# A nanobody against a bacterial DUF4242 domain-containing protein

The surface this nanobody covers on its target, a bacterial DUF4242 domain-containing protein, is one face of a helix and the loops on either side. The helix presents polar and charged side chains around a glycine, while the loops contribute leucines, prolines, a phenylalanine and a glutamate. All structures and binding effects described here are computed, not measured.

Target: MPRYVVERDLPDAGKLSSSDLQGISQKSCDVLEQLGPKVQWVESYVTDDKVYCVYISPDETLIRKHAELGEFPVTSIKEVKTIIDPTTAE

Starting nanobody: EVQLVESGGGLVQAGESLRLSCAASGSTSDIIEMGWYRQPPGKQREGVAAIYSSGFAMYAESVKGRFAISKANAKNTVYLQMNSLRPEDTAVYYCKVLIGKKSYWGQGTQVTVSS

Structure prediction before any mutation:
Amino acid sequence: MPRYVVERDLPDAGKLSSSDLQGISQKSCDVLEQLGPKVQWVESYVTDDKVYCVYISPDETLIRKHAELGEFPVTSIKEVKTIIDPTTAE
Amino acid sequence: EVQLVESGGGLVQAGESLRLSCAASGSTSDIIEMGWYRQPPGKQREGVAAIYSSGFAMYAESVKGRFAISKANAKNTVYLQMNSLRPEDTAVYYCKVLIGKKSYWGQGTQVTVSS
């Protein structure tokens, strides 16, 4: 099943408290439960003003629906074609 | 146990404003999120705005710049100021609060915007 990276512009995301992140994360989980098991949230990387989210989904339609239902901004959605790491050099 | 009391809905003309309020009572220590959702006629419930414990707010793209969420921590009350209302804003509006892992929902208040 395809993997996607979603870029989100969220000003001051790096200043969110653990309580804020708990609330945002719970909202994401509630929406994913509503959408069903075909879309799975893997992890998100929170930076100063951007959040990069990783999903496994059959297509990007469910990822956009997740964003609409949860009030999550979407700057771009990119399908992961391959994953590389240091072992790829071997 | 948590009880939510919503008020402020009604019928207005396009371009007018309404202010919704929702007061939470009961076991309300540790409110993490307060927010507003709406269900337009024949459509799925959608998020409108949310405010988190630090005051950080998020908005649906369709309401950015027109709606403003705020809270009064001492009263455990969340407000939604709705300006420049459009017919497509017509919906039942629901208050939601998150405490721990449990969400509590209000009964909903009807907002109708006529042209």

Numbering runs sequentially along each chain, without an antibody scheme. At the start, the binder's CDR2 lies across the helix and both loops, CDR1 and CDR3 meet the helix, and the framework backbone at Val48 and Ala49 hydrogen-bonds to the target's Glu71. Every substitution is in the binder, and each candidate is built on the best design so far and compared with it.

## CDR2 and the target's hydrophobic side chains

The first candidate is Phe56Leu + Ala57Lys + Met58Tyr + Leu98Phe. Phe56 rests on the target's Leu10 and Leu16, Met58 on its Leu10, Ile24 and Phe72, and Leu98 on its Gln26; Ala57 has no lasting contact. The combination scores far below the start and yields no reliable binding mode. Remodelling two neighbouring hydrophobic contacts may be too much, but no single substitution can be blamed.

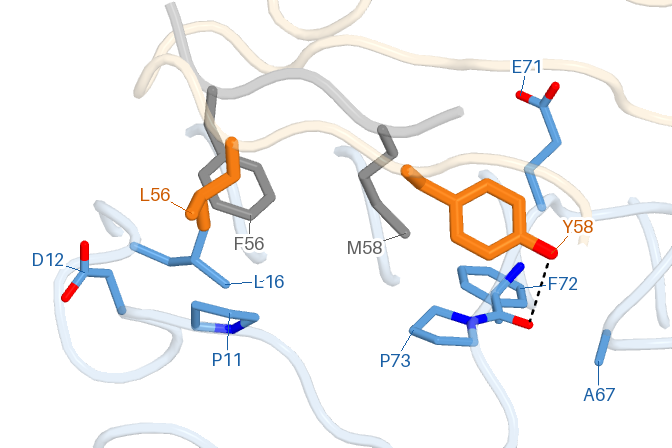
Met58Tyr and Phe56Leu near the target's Pro11, Leu16 and Phe72, with old side chains gray, new ones orange and target residues blue. Only one of the repeated predictions is pictured each time, with dashes for its possible hydrogen bonds; the text follows the consensus of the predictions, so the two can differ.

Phe56Tyr adds only a hydroxyl to the ring lying on the target's two leucines. It is predicted to stabilize the complex and is carried forward. The tyrosine stays on Leu16 and hydrogen-bonds to the backbone of the target's Pro11, which probably anchors the ring. Elsewhere, the binder's Ile32 reaches target Gly23, Tyr52 loses its hydrogen bond to target Lys27, and Ser53 loses its side-chain bond to target Asp20.

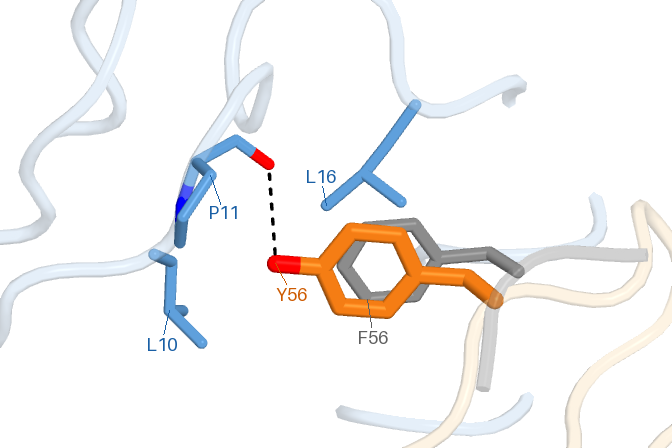
Phe56Tyr beside the target's Leu10, Pro11 and Leu16.

## The helix face around the target's Gly23

Tyr52Val replaces the ring that covers the target's Gly23 and Ile24. This candidate scores far below the best design so far, and its position on the target is uncertain. A glycine leaves a hollow in a helix surface, and valine is probably too short to fill it.

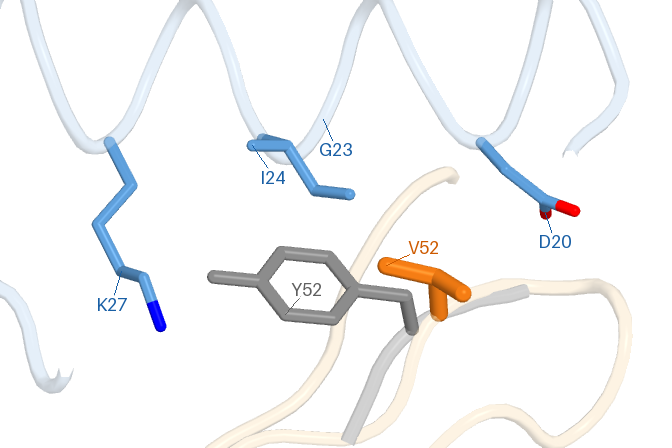
Tyr52Val opposite the target's Asp20, Gly23, Ile24 and Lys27.

Next comes Ile32Thr + Tyr52Phe + Tyr59Asn + Leu98Phe. On the target, Ile32 contacts Gln22 and Gly23, Tyr52 covers Gly23 and Ile24, Tyr59 grazes Glu71, and Leu98 meets Gln26. Together the substitutions are predicted to destabilize the complex. Phe52 still covers the helix and Phe98 extends to target Asp30, which gains a salt bridge from the binder's Lys96. Thr32, however, only skims the surface, and the binder's Lys101 leaves Gln26. The lost packing may outweigh the gains, though the effects cannot be separated.

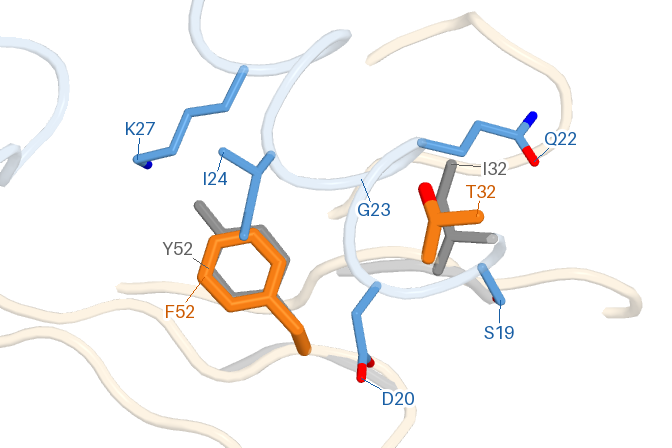
Tyr52Phe and Ile32Thr along the target's helix from Ser19 to Lys27.

Tyr52Ile + Ser53Lys + Tyr56Val + Leu98Thr alters the ring over the target's Gly23, the serine bonded to its Ser19 and Asp20, the ring at its Pro11 and Leu16, and the leucine on its Gln26. The result scores far below the best design so far, with no dependable docking. Losing both aromatic rings is a plausible cause, but the other substitutions may contribute.

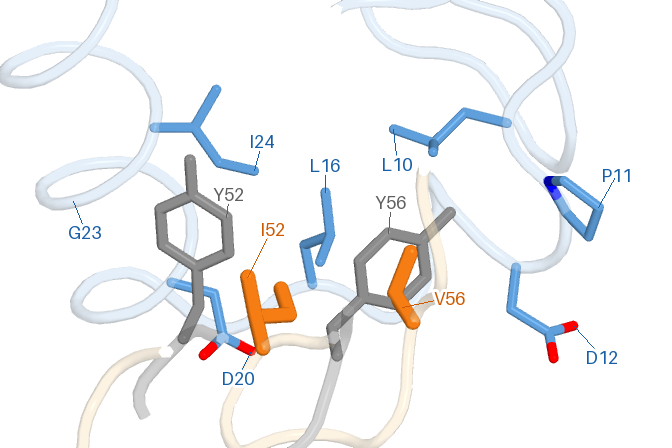
Tyr52Ile and Tyr56Val with the target's Leu10, Pro11, Leu16, Gly23 and Ile24.

## CDR2 at the start of the helix and the preceding loop

Ser53Thr adds a methyl group to a residue that hydrogen-bonds to the target's Ser19 and, through its backbone, to Asp20. It scores above its parent and becomes the best design so far. Threonine retains both bonds and also packs against Ser19, so the added contact is the likely benefit.

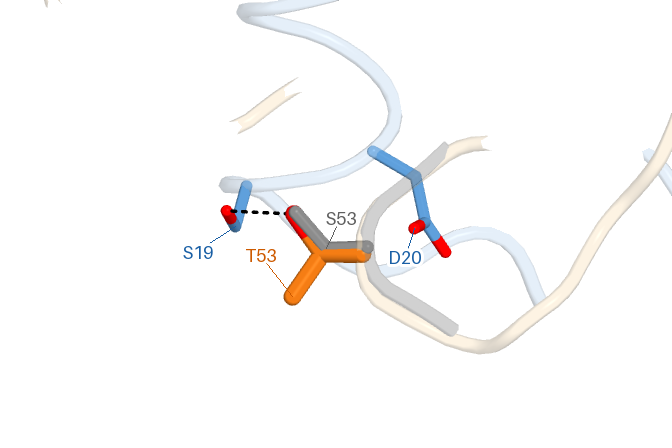
Ser53Thr next to the target's Ser19 and Asp20.

Tyr52Phe, now alone, takes the hydroxyl off the ring lying on the target's Asp20, Gly23 and Ile24. The change is predicted to destabilize the complex. Phenylalanine covers the same residues, and the binder's Tyr37 gains a hydrogen bond to target Lys27, so the contacts do not explain the loss. The hydroxyl may suit the neighbourhood of Lys27, to which Tyr52 was bonded at the start.

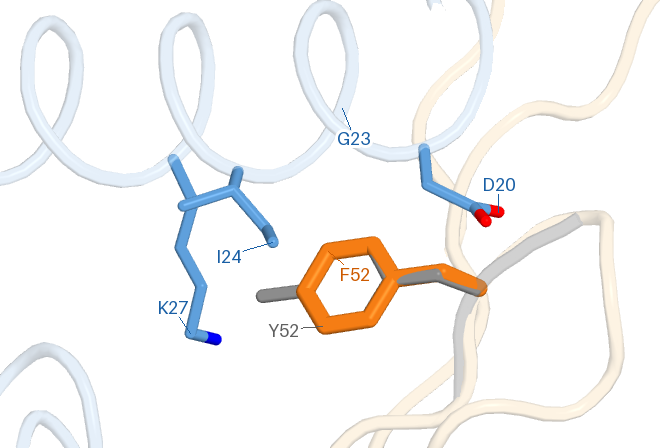
Tyr52Phe over the target's Asp20, Gly23, Ile24 and Lys27.

Tyr56Lys puts a flexible, charged chain in place of the ring that touches the target's Leu10 and Leu16 and bonds to the Pro11 backbone. This candidate scores far below the best design so far, even though lysine reproduces all those contacts. Presumably a thin chain covers the leucines less well than a flat ring, and its charge is costly beside them.

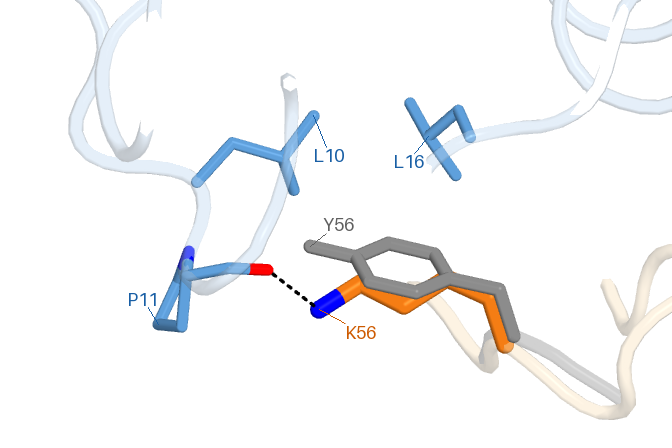
Tyr56Lys among the target's Leu10, Pro11 and Leu16.

With Thr53Pro, the binder gives up the hydroxyl and backbone NH of a residue bonded to the target's Ser19 and Asp20. Proline is predicted to stabilize the complex, and it is kept. It packs on both residues without hydrogen-bonding to either. Close packing seems to matter more here than those bonds, and proline may also stiffen CDR2.

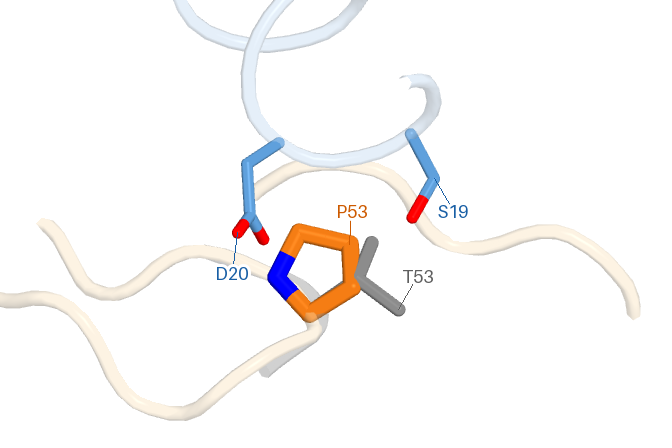
Thr53Pro against the target's Ser19 and Asp20.

Tyr56Arg again replaces the ring, which now lies on the target's Leu10, Pro11 and Leu16 and bonds to the Pro11 backbone. Arginine scores below tyrosine. It keeps the leucine contacts and bonds to the backbone of both Pro11 and target Asp12, but no longer packs on Pro11. The extra polar contact apparently cannot make up for the aromatic surface.

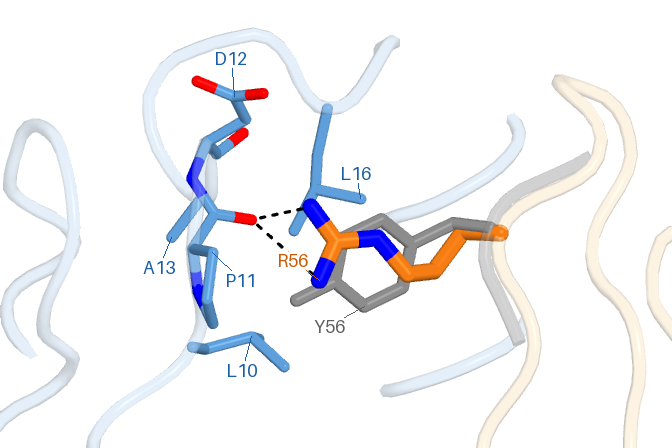
Tyr56Arg beside the target's loop at Leu10, Pro11, Asp12, Ala13 and Leu16.

## CDR1 and CDR2 along the helix

Ile32Leu + Pro53Tyr + Tyr59Phe + Ser103Thr changes two residues seated on the target's helix, Ile32 on Gln22 and Gly23 and Pro53 on Ser19 and Asp20. Tyr59 and Ser103 merely brush the target's Glu71 and Asp30, respectively. The set is predicted to stabilize the complex, and all four substitutions are carried forward.

Leu32 and Tyr53 keep their predecessors' partners, and Tyr53 restores the backbone bond to Asp20, while Phe59 and Thr103 stay peripheral. The binder's Tyr37 bonds to the backbone of target Leu69, and Tyr52 regains its bond to target Lys27, although the binder's Lys96 now sits near that like charge. The interface may have settled more snugly, but this candidate alone cannot apportion the credit.

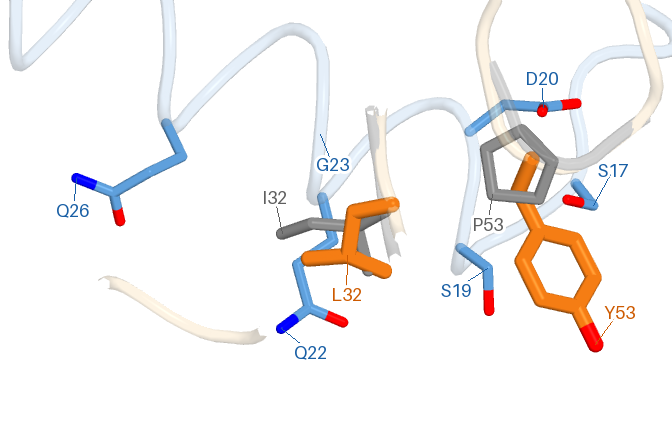
Ile32Leu and Pro53Tyr near the target's Ser19, Asp20, Gln22 and Gly23.

Leu32Ile reverses one of those substitutions, at the residue covering the target's Gln22 and Gly23. It scores far below the best design so far. Isoleucine touches only Gln22, the binder's Glu33 stops packing on target Lys27, and Tyr37 loses its bond to target Leu69. Isoleucine did reach Gly23 in earlier designs, so its branching near the backbone probably fits poorly in this particular setting.

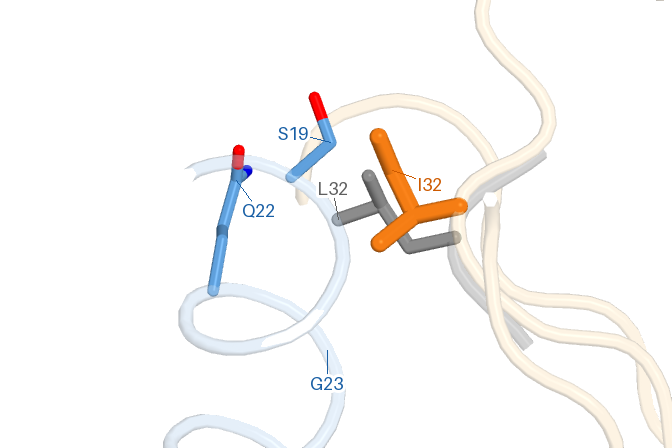
Leu32Ile facing the target's Ser19, Gln22 and Gly23.

Tyr53Leu exchanges the ring resting on the target's Ser19 and Asp20 for an aliphatic chain. The prediction is a less stable complex. Leucine retains the backbone bond to Asp20 but packs on neither residue. As with threonine and proline, the outcome seems to follow how well this position packs against the start of the helix.

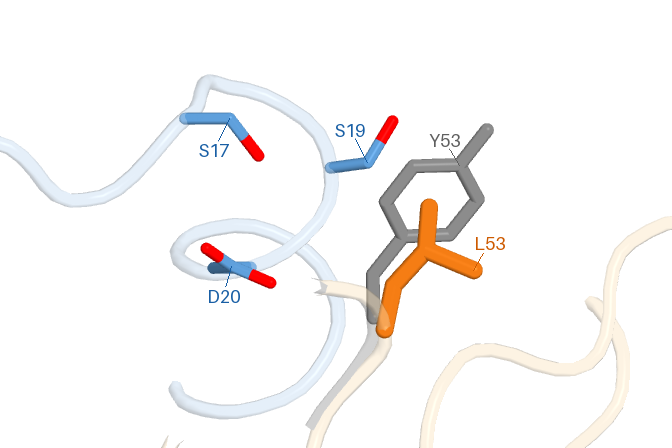
Tyr53Leu near the target's Ser17, Ser19 and Asp20.

## Around the target's Gln26, Lys27 and Glu71, and back to its Pro11 loop

Ala50Gly removes a methyl group that only grazes the target's Lys27 and Glu71. The candidate scores about level with the best design so far, so alanine stays. Glycine makes the same faint contacts, suggesting that the methyl contributes little.

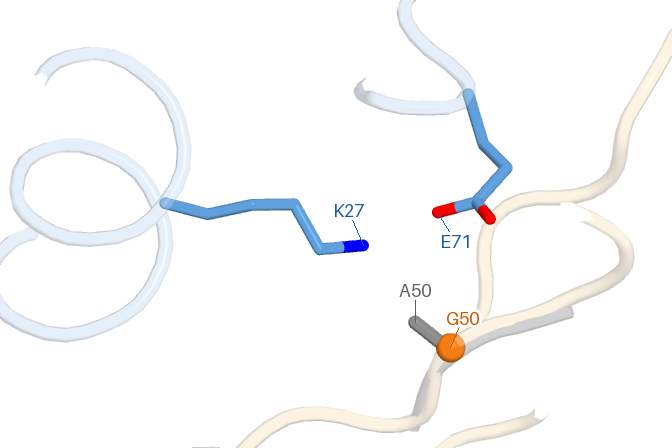
Ala50Gly by the target's Lys27 and Glu71.

Leu98Ile reshapes the CDR3 side chain lying on the target's Gly23 and Gln26. Predicted stability is essentially unchanged, and leucine is retained. Isoleucine holds on to Gln26 and trades Gly23 for target Lys27, while the binder's Glu33 stops packing on that lysine. The exchanges appear to cancel.

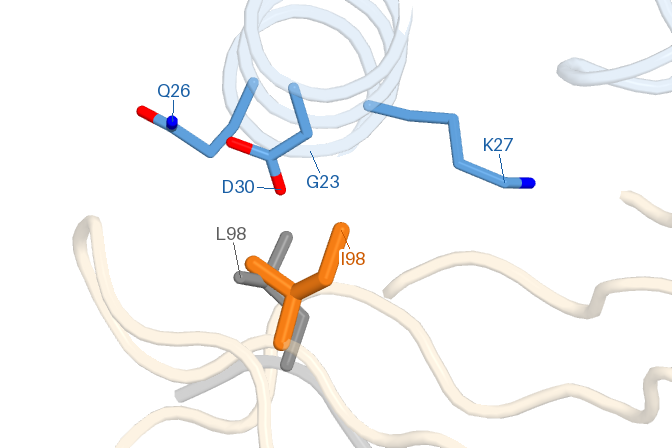
Leu98Ile with the target's Gly23, Gln26, Lys27 and Asp30.

Tyr56Glu brings an acid to the site where tyrosine covers the target's Leu10, Pro11 and Leu16 and bonds to the Pro11 backbone. It is predicted to destabilize the complex severely, and no trustworthy arrangement emerges. Glutamate lacks the ring, cannot donate a hydrogen bond to a backbone carbonyl when charged, and would put that charge beside leucines. Any of these could contribute.

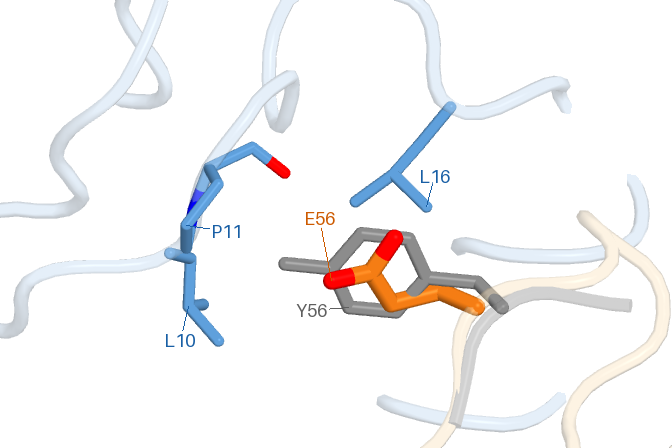
Tyr56Glu, laid onto the earlier design's pose, with the target's Leu10, Pro11 and Leu16.

Ala50His places a ring where alanine only lightly meets the target's Lys27 and Glu71. Histidine scores far below alanine. It packs on and hydrogen-bonds to both residues, but the binder's Glu33 loses its packing on Lys27 and Tyr37 its bond to target Leu69. Since glycine is tolerated, crowding is the likely explanation, with the new contacts coming at the neighbours' expense.

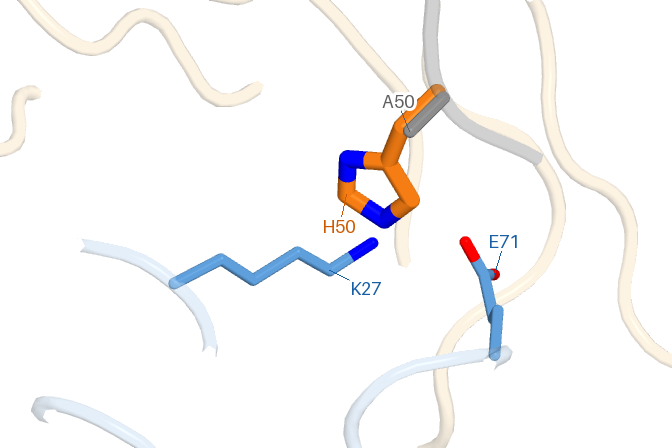
Ala50His beside the target's Lys27 and Glu71.

Lys101Asp shortens the CDR3 side chain that lies against the target's Gln26 and reverses its charge. A large destabilization is predicted, and the binder cannot be placed with any certainty. Aspartate may be too short to reach Gln26, and the target's Asp30, a helical turn away, may repel it.

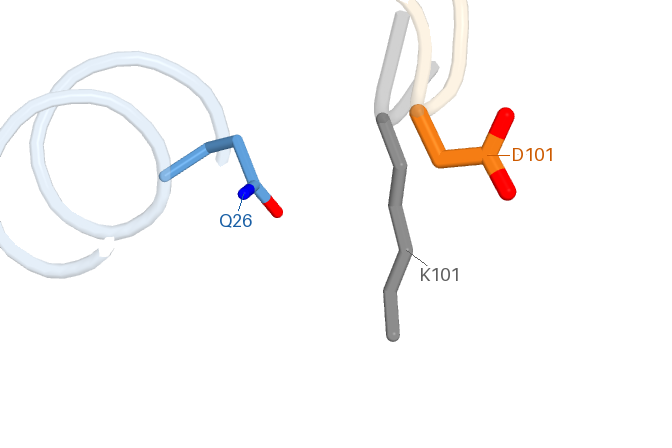
Lys101Asp, laid onto the earlier design's pose, next to the target's Gln26.

## The interface as a whole

The best design overall differs from the start by Ile32Leu + Ser53Tyr + Phe56Tyr + Tyr59Phe + Ser103Thr. It scores far above the starting nanobody, and its interface is predicted with confidence.

Final nanobody: EVQLVESGGGLVQAGESLRLSCAASGSTSDILEMGWYRQPPGKQREGVAAIYYSGYAMFAESVKGRFAISKANAKNTVYLQMNSLRPEDTAVYYCKVLIGKKTYWGQGTQVTVSS

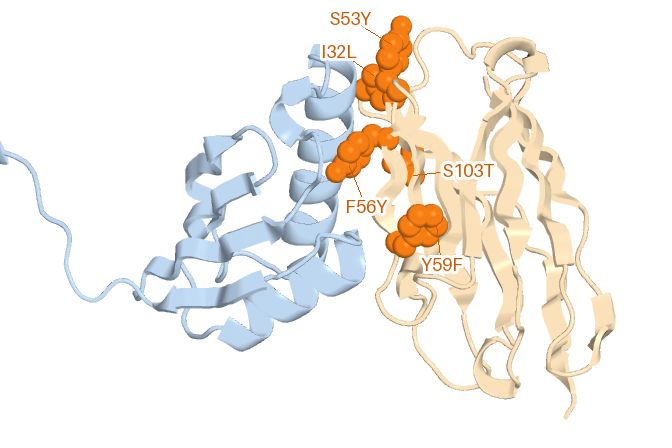
The whole final complex, with the target pale blue, the binder pale orange and the side chains that differ from the start as orange spheres.

The predictions favor a binder that covers this surface with aromatic CDR2 side chains. Position 52 wants tyrosine over the target's Gly23 and Ile24, within reach of Lys27. Position 56 wants tyrosine too, with its ring on the target's Leu10, Pro11 and Leu16 and its hydroxyl at the Pro11 backbone. Position 53 needs to pack on the target's Ser19 and Asp20, as proline and tyrosine do. In the final setting, leucine is strongly preferred to isoleucine at 32, whereas either serves at 98.

The binder's Glu33 salt bridge to target Lys27, Ser54 bonds to target Asp20, Met58 hydrophobic contacts and Val48 backbone bond to target Glu71 persist from start to finish, though none is tested alone. The predictions argue for keeping position 50 small and 101 a lysine, and against charge at 56, a short aliphatic residue at 52 or aspartate at 101. Extra hydrogen bonds do not appear to pay when they cost close packing.